The site on this ParE-like toxin domain-containing protein from Candidatus Uhrbacteria posed a problem of mixed chemistry. Nonpolar side chains from strands, loops and helices lay among charged residues and backbone polar groups, so an antibody Fv had to cover greasy surface without leaving polar atoms buried and unpaired.

Target sequence: MKIIIASSFDRDYQKLPQELQRVADKQIELLSADLAHPSLRLKKLGGHAHTWEIRISKGYRILIEFEGSTMILYRVGPHNITRRPV

Starting Fv: VH: QVQLVQSGAEVKKPGSSVKVSCKASGGTLRGYFISWVRQAPGQGLEWMGWIVKIIGNLNYAQKFQGRVIITADESSNTAYMELNSLKSEDTAVYYCAKLTFIVGRRSPGGSQGYLDIWGQGTMVTVSS VL: DIVLTQTPLSLPVSLGDQASISCRSSQSFKGSDGNNYIHWYLQKPGQSPKLLIYKTSSRASGVPDRFSGSGSGTDFTLKISRVEAEDLGVYFCSQGLYDNPGTFGAGTKLELK

This is the structural model for those sequences.
């Protein structure tokens, strides 16, 4: 298993307020140890074959894609990012 | 606090199979990466495979491919390792352990992780 | 395949001594974040292994300050500034590459003289 942060995630991340950046970092650390940690609220997105999300705060999410044994964190932002194609 | 509790010691004959259990408490196993590691008497540690139930993913060490079956049951919060066609060389203590990965950036190399919680071990003796 | 070589295999000490254990990988490996890390485990007599040091230099929860890890590239070191009786046992290094047969070093037994 690889857990990879994509360049698209880094572009989104740089736009976040510093406090949300710190919360995102904490949630990524939790994810690396326990995919079912309650604060993550990991769920598969309906209508997407390989797309999942986790919660970082009220109204903010990280989008995750699985490619084989690789987990890719590819977007972070307001929860409406789930409506936009990659 | 998360704990991993394993099934008791077993004595087996060559050619038989063993199934070792690993029950998680203080946490939900379905989100854990559960790794299996064995240690022959007086020897080092040998990785066998891992599973993560929530995404339905598993990986076996090449040495054990075709002989090992790793599964997990969410309802009992328990992981299992089954080793088939036992030989005297399979005499060892078998450990389950929780794996934590190191997150990275577009690295072409393999993933790194570490085993932060270990079960107490299960001695399996294979003798004729 | 990457091979981890621990030296020494046996390290006799007196209590209060400084101890140093080496772990060398046969080649440098870049992990998911582009770094080569070594993790250290201590197996006390009659017990399962326990995480001691992760990511080369980070102490696991509850591990005393007398333990320190260092290194980079292919050469890594675990140091104990003052050995106590509870530190006796077998120390394993690991690159944490769970698709590689050389995931763990052979171990170093820290024992009383």
């Amino acid at each position: 298993m690889k857990i990879i942060i994509a360049s698209s995630f880094d572009r989104d991340y740089q736009k976040l307020p510093q406090e949300l950046q710190r919360v995102a970092d904490k949630q990524i650390e939790l994810l690396s140890a326990d995919l079912a940690h309650p604060s993550l609220r990991l769920k598969k997105l309906g209508g997407h074959a390989h797309t999942w999300e986790i919660r970082i705060s009220k109204g903010y999410r990280i989008l995750i894609e699985f490619e084989g044994s690789t987990m890719i964190l590819y977007r972070v932002g307001p929860h409406n990012i789930t409506r936009r194609p990659v | 606090q998360v704990q991993l509790v394993q099934s008791g010691a077993e004595v087996k004959k060559p050619g038989s199979s063993v199934k070792v259990s690993c029950k998680a408490s203080g946490g939900t196993l379905r989100g854990y990466f559960i790794s299996w590691v064995r240690q022959a008497p007086g020897q080092g540690l040998e990785w066998m495979g891992w599973i993560v139930k929530i995404i339905g993913n598993l990986n076996y060490a090449q040495k054990f491919q075709g002989r090992v079956i790793i599964t997990a049951d969410e309802s009992s919060n328990t992981a299992y390792m089954e080793l088939n066609s036992l030989k005297s060389e399979d005499t060892a203590v078998y450990y389950c352990a929780k794996l934590t990965f190191i997150v990275g950036r577009r690295s072409p190399g393999g993933s790194q992780g570490y085993l932060d919680i270990w079960g107490q071990g299960t001695m399996v003796t294979v003798s004729s | 395949d990457i091979v981890l070589t621990q030296t020494p295999l046996s390290l006799p000490v007196s209590l209060g001594d400084q101890a140093s254990i080496s772990c060398r990988s046969s080649q440098s490996f870049k992990g998911s974040d582009g770094n080569n890390y070594i993790h250290w485990y201590l197996q006390k007599p009659g017990q399962s292994p326990k995480l001691l040091i992760y990511k080369t230099s980070s102490r696991a929860s509850g591990v005393p300050d007398r333990f320190s890890g260092s290194g980079s590239g292919t050469d890594f070191t675990l140091k104990i500034s003052r050995v106590e009786a509870e530190d006796l046992g077998v120390y394993f290094c690991s690159q944490g590459l769970y698709d590689n047969p050389g995931t763990f070093g052979a171990g170093t037994k820290l024992e009383l003289k």

All structures were modeled, and every binding outcome was a prediction drawn from those models rather than a measurement. HC and LC mark the binder's heavy and light chains, each numbered sequentially rather than by an antibody scheme. Each variant was built on and compared with the reference, the best design up to that point, initially the starting Fv.

Computed for HC I54T with HC T100D: much weaker binding. HC Ile54 had rested against target Leu35, Ala36 and Leu42, and HC Thr100 against target Ala33. The variant could not be placed reliably, so its contacts were unknown. A hydroxyl and a carboxylate facing these hydrocarbon side chains may have been costly to strip of water.

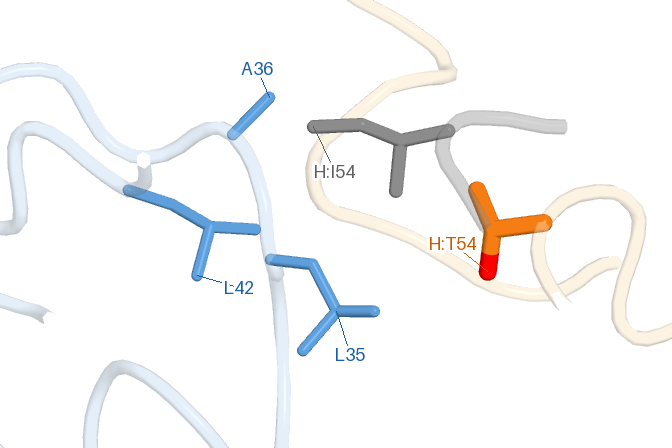
HC I54T overlaid on the reference pose by target Leu35, Ala36 and Leu42, with the old side chain gray, the new one orange and target residues blue. The close-ups each come from a single predicted structure, whose polar contacts are dashed; the text goes by what most predictions agree on, which may be fewer bonds.

Were the binder to take on HC V52S, I55Y and V103N, the predicted result would be a large loss of binding. HC Val52 had grazed target Leu35, HC Ile55 had met target Leu35 and Phe66, and HC Val103 had covered target Ile3, Ile28 and Ser32. No trustworthy complex emerged. Each edit put a polar group on largely nonpolar surface, a plausible shared cause.

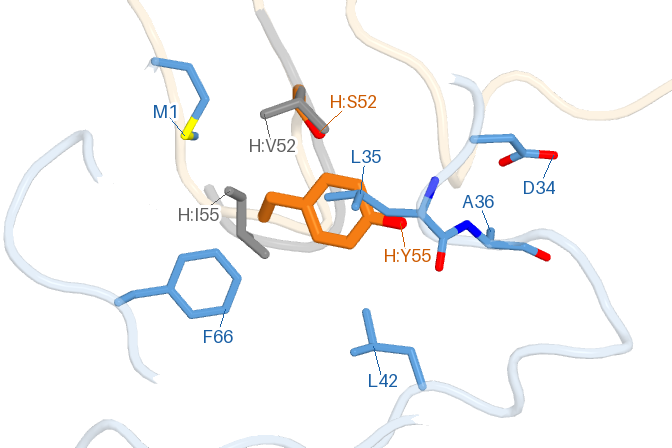
HC I55Y and V52S overlaid on the reference pose near target Leu35, Leu42 and Phe66.

Taken together, HC G31N, L99D and G109R appeared to disfavor modeled binding strongly. HC Gly31 had formed a main-chain hydrogen bond with target Leu35, while HC Leu99 skimmed target Ser32 and Ala33 and HC Gly109 skimmed target Lys2. The binding mode became uncertain. Replacing glycines might have strained the loops, and the arginine might have been repelled by that lysine.

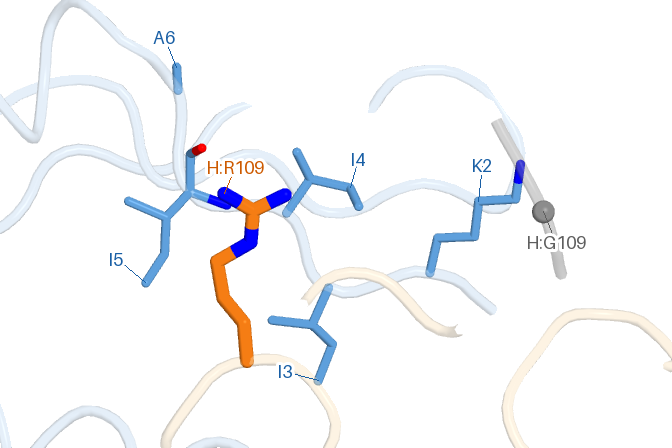
HC G109R overlaid on the reference pose beside target Lys2 through Ala6.

Computed for HC R30N with HC Y32Q: weaker binding. Position 30 lost its faint contact with target Ala36. Where the HC Tyr32 ring had lain against target Asp34, glutamine only brushed Ala33 and Asp34. HC Val52 settled onto target Leu35, but this apparently did not make up for the thinner coverage.

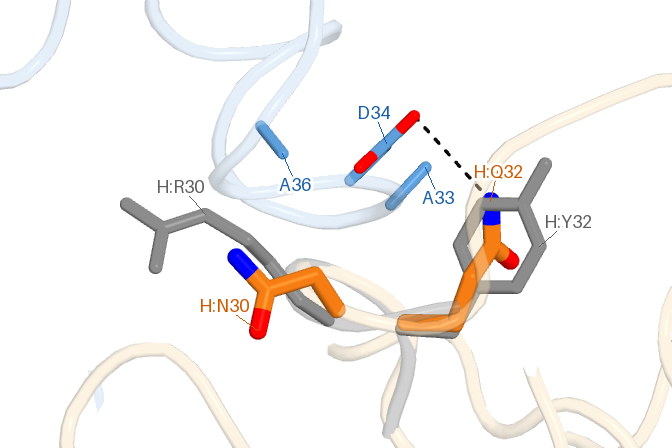
HC Y32Q and R30N near target Ala33, Asp34 and Ala36.

With HC T100V and F101W, the expected result was an improvement in binding. HC Val100 kept the contact with target Ala33 while trading a hydroxyl for a methyl, probably a better match for alanine. HC Trp101, like the phenylalanine, covered target Met1 and Ile3 and bonded to the Ser32 main chain, and its backbone gained a further hydrogen bond to that serine. HC Val52 also closed onto target Leu35, and HC Ser111 bonded to the target Ile3 backbone. The pair, whose shares could not be separated, was carried into the reference.

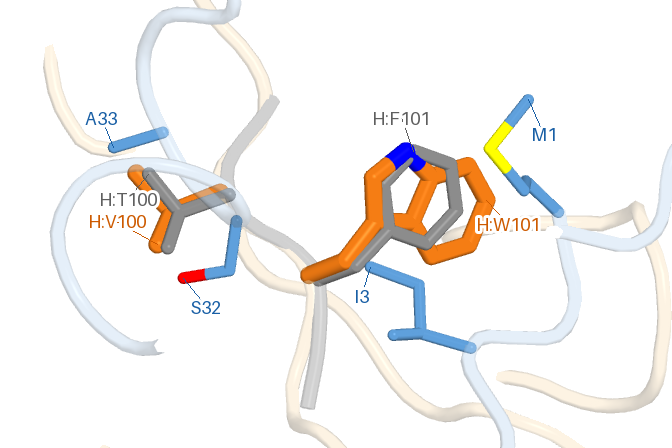
HC F101W and T100V with target Met1, Ile3, Ser32 and Ala33.

As a pair, HC I54G and N59S appeared to disfavor predicted binding strongly. HC Asn59 had only grazed target Ser69, whereas glycine removed the entire side chain that had covered target Leu35, Ala36 and Leu42. That removal seemed the likelier cause, although no dependable pose was available to check it.

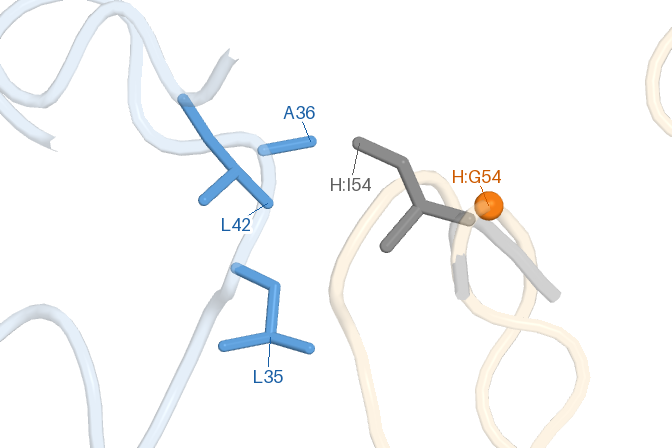
HC I54G overlaid on the reference pose by target Leu35, Ala36 and Leu42.

Computed for HC Y32I with HC W101F: weaker binding. HC Ile32 still leaned on target Asp34. HC Phe101 kept target Met1 and the hydrogen bonds to Ser32 but let go of Ile3, and HC Lys98 lost its bond to the target Ala33 backbone. The smaller ring may have filled this surface less completely, though the isoleucine could also have contributed.

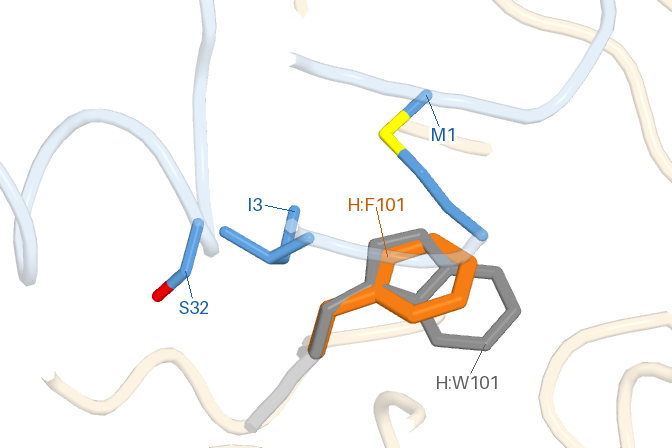
HC W101F with target Met1, Ile3 and Ser32.

Were HC G104R and LC Y98L adopted, the predicted result would be a large loss of binding. HC Arg104 brushed target Ile5 just as glycine had, and LC Leu98 gave up the tyrosine's slight contact with target Met1. Such small contact changes did not explain so large a drop.

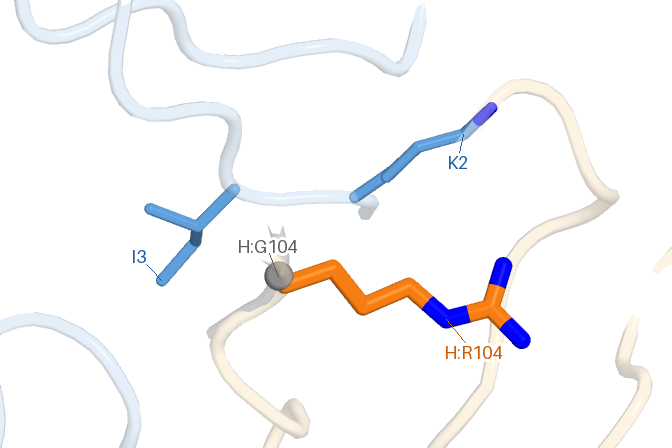
HC G104R beside target Lys2 and Ile3.

Taken together, HC F33L, LC Y98M and LC D99E appeared to disfavor modeled binding strongly. All three original residues had bordered target Met1. HC Phe33 lay against it and target Leu35, LC Tyr98 grazed it, and LC Asp99 hydrogen-bonded to its backbone and to target Ser69. The variant's placement was unresolved, but the longer glutamate may have misaligned those bonds.

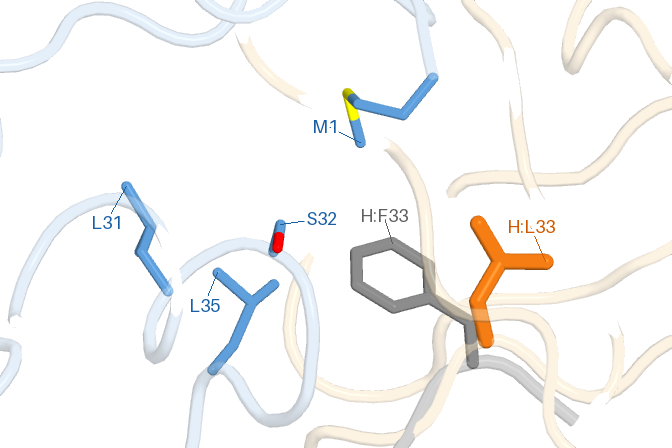
HC F33L near target Met1, Leu31, Ser32 and Leu35.

Computed for HC Y32R with HC L99I: much weaker binding. HC Tyr32 had rested on target Asp34, and HC Leu99 had skimmed target Ser32 and Ala33. Arginine could in principle pair with the aspartate, but no credible complex formed to show it. Either the new charge or the branching of isoleucine might have unsettled the loops.

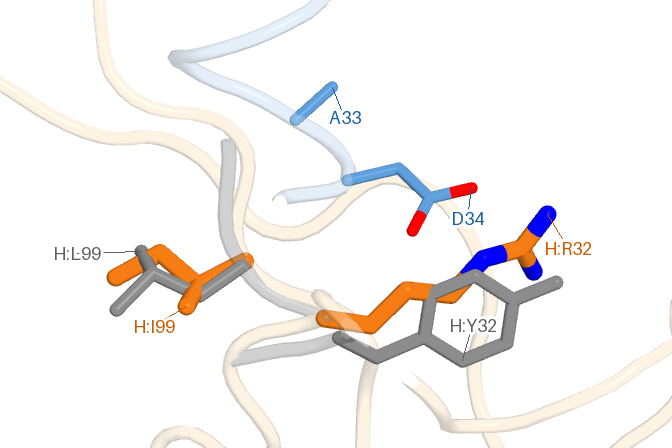
HC Y32R and L99I overlaid on the reference pose by target Ala33 and Asp34.

With HC F33Y and W101F, the expected result was a large loss of binding. The Fv docked differently. Position 33 left target Met1 and Leu35, with the tyrosine instead lying against target Ile5 and hydrogen-bonding to its backbone. Position 101 left target Met1, Ile3 and Ser32 and merely grazed Ile4. The added hydroxyl may have fitted poorly in the original nonpolar setting.

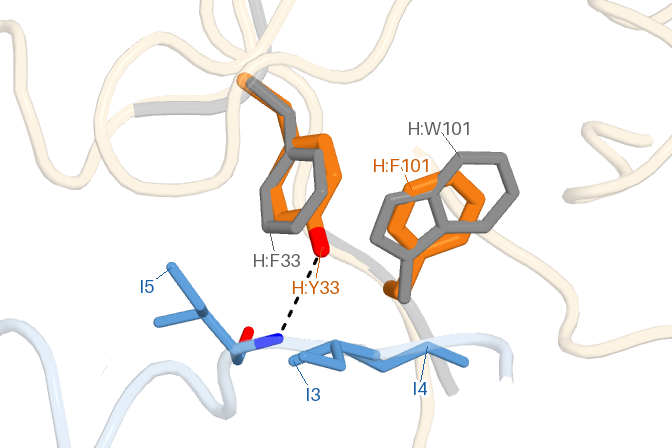
HC F33Y and W101F with target Ile3, Ile4 and Ile5, the reference binder overlaid on the variant's pose.

As a pair, HC R105E and S111N appeared to disfavor predicted binding strongly. HC Arg105 had lightly touched target Ile5 and Asp10, and glutamate kept only Ile5, possibly repelled by the aspartate. HC Ser111 had bonded to the backbones of target Met1 and Ile3. Asparagine lay against Ile3 and retained that bond but lost the one to Met1.

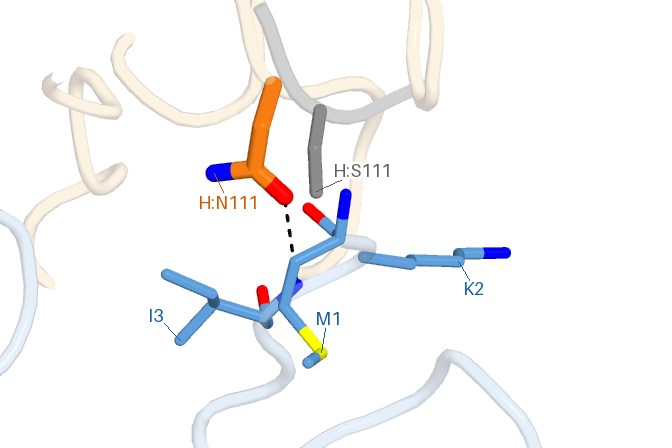
HC S111N with target Met1, Lys2 and Ile3.

Computed for HC G56D with HC G104Q: tighter binding. Position 56 had no lasting contact with the target before or after, and HC Gln104 brushed target Ile5 as glycine had. These contacts did not account for the gain, although replacing glycines might have steadied the loops. Since the variant carrying HC G104R had fared badly, simply adding a side chain there was no guarantee. Both edits entered the reference.

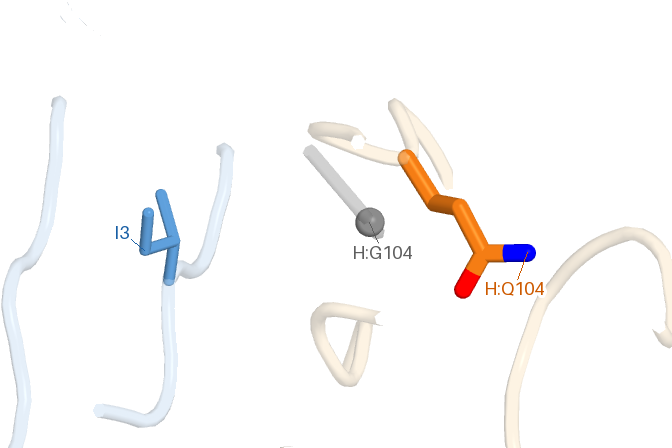
HC G104Q beside target Ile3.

Were the binder to take on HC F33S and LC Y98S, the predicted result would be essentially no change in binding. Neither serine held the target. This gave up the HC Phe33 contacts with target Met1 and Leu35, along with the LC Tyr98 main-chain bond to Met1 and contact with Lys2. HC Trp101 and Ser111 also lost hydrogen bonds. However, HC Gln104 gained main-chain bonds to target Ile3 and Ile5, and HC Arg105 moved its salt bridge from target Asp25 to Asp10. The rearrangement may have offset the losses, and the reference stayed unchanged.

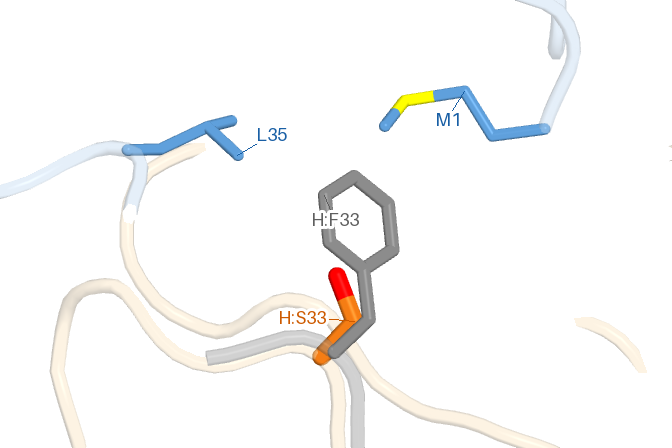
HC F33S with target Met1 and Leu35.

Taken together, HC I55T, L99F and V103K appeared to disfavor modeled binding. HC Thr55 kept target Trp52 and Phe66 but lost Leu35, while HC Lys103 kept target Ile5 but lost Ile3 and Ile28. HC Phe99 only skimmed target Ser32, as leucine had, and HC Trp101 shifted from target Met1 to Leu31. The polar replacements probably left nonpolar surface poorly covered.

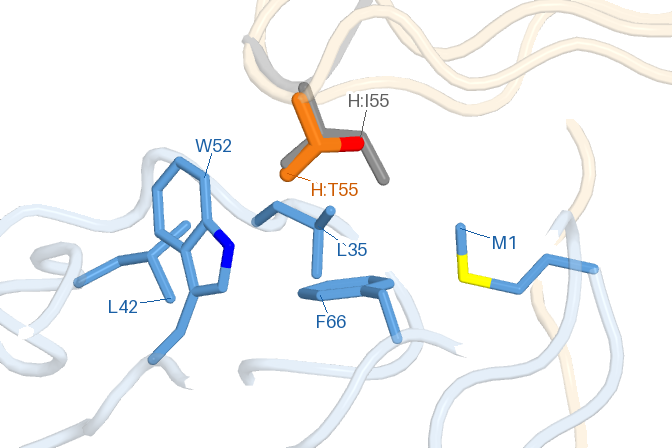
HC I55T among target Leu35, Leu42, Trp52 and Phe66.

Computed for HC Y32L, I54L and N57V: tighter binding. HC Leu32 maintained the contact with target Asp34. HC Leu54 kept target Leu35, Ala36 and Leu42 and also reached Trp52, which HC Ile55 released. HC Asn57 had touched target Met1 and bonded to the Gly68 backbone, whereas valine lay against Gly68 and Ser69. HC Lys98 exchanged its hydrogen bond to target Ala33 for simple contact, and HC Arg105 gained a salt bridge with target Asp10. Better nonpolar fit may have outweighed the lost hydrogen bonds, and all three edits joined the reference.

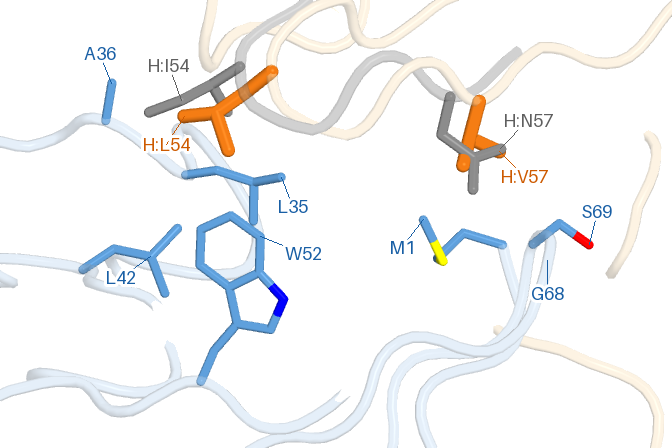
HC I54L and N57V with target Leu35, Leu42, Trp52, Gly68 and Ser69.

With HC T28S and L54G, the expected result was a large loss of binding. Position 28 lost only a glancing contact with target Ala36, but position 54 abandoned target Leu35, Ala36, Leu42 and Trp52. New main-chain bonds from HC Gln104 to target Ile3 and Ile5 did not compensate. As with the earlier glycine at 54, the uncovered hydrophobic patch was the likely cause.

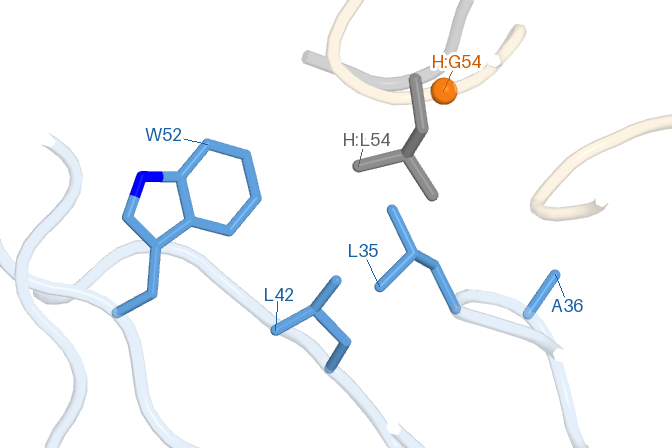
HC L54G with target Leu35, Ala36, Leu42 and Trp52.

As a group, HC F33L, P108V and G110R appeared to disfavor predicted binding strongly. HC Leu33 kept target Met1 but lost Leu35, and positions 108 and 110 lost their light contacts with target Lys2. HC Val57 left target Gly68 and HC Ser111 lost its bond to target Ile3, while HC Lys98 and Gln104 gained bonds to the target backbone. Since an earlier variant had tolerated serine at 33, the missing ring seemed an insufficient explanation, and a disturbed CDR-H3 may have contributed.

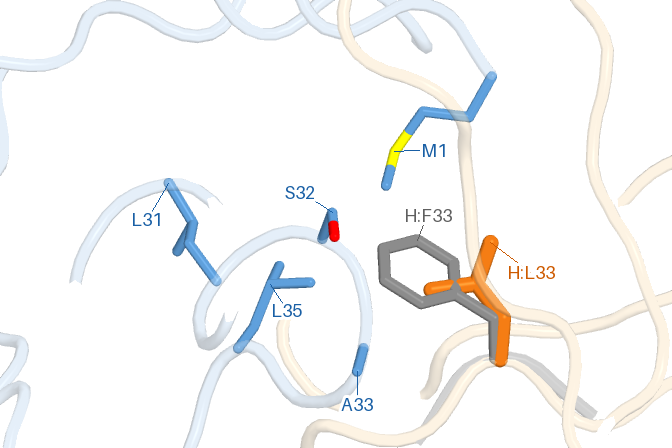
HC F33L near target Met1, Leu31 and Leu35.

The best design overall carried HC Y32L, I54L, G56D, N57V, T100V, F101W and G104Q. It had a confidently modeled interface and was predicted to bind far better than the starting Fv.

Final Fv: VH: QVQLVQSGAEVKKPGSSVKVSCKASGGTLRGLFISWVRQAPGQGLEWMGWIVKLIDVLNYAQKFQGRVIITADESSNTAYMELNSLKSEDTAVYYCAKLVWIVQRRSPGGSQGYLDIWGQGTMVTVSS VL: DIVLTQTPLSLPVSLGDQASISCRSSQSFKGSDGNNYIHWYLQKPGQSPKLLIYKTSSRASGVPDRFSGSGSGTDFTLKISRVEAEDLGVYFCSQGLYDNPGTFGAGTKLELK

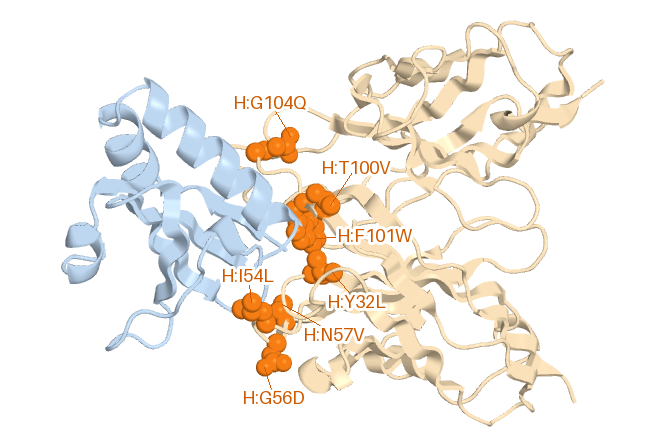
The final complex, with the target pale blue, the binder pale orange and side chains that differ from the start as orange spheres.

Although no edit was tested alone, the predictions favored a binder that covered two nonpolar areas of this target. The patch around target Leu35, Leu42, Trp52 and Phe66 suited aliphatic side chains, namely HC Leu54 and Ile55, flanked by HC Val52 and Val57. The surface spanning target Met1, Ile3, Ile5, Ile28 and Ala33 suited HC Trp101 between HC Val100 and Val103. Polar anchors came from the HC Gly31 and Trp101 backbones at target Leu35 and Ser32, from HC Ser111 at the target Ile3 backbone, and from HC Arg105 opposite target Asp10.

At HC 32, leucine appeared in an improved variant, while glutamine, isoleucine and arginine appeared only in poorer ones. HC Phe33 bridged target Met1 and Leu35 but was dispensable in one rearranged interface. The predictions argued for avoiding glycine or threonine at HC 54, polar or charged replacements at HC 55 and 103, a smaller ring at HC 101, an acid at HC 100 or 105, and new arginines in CDR-H3.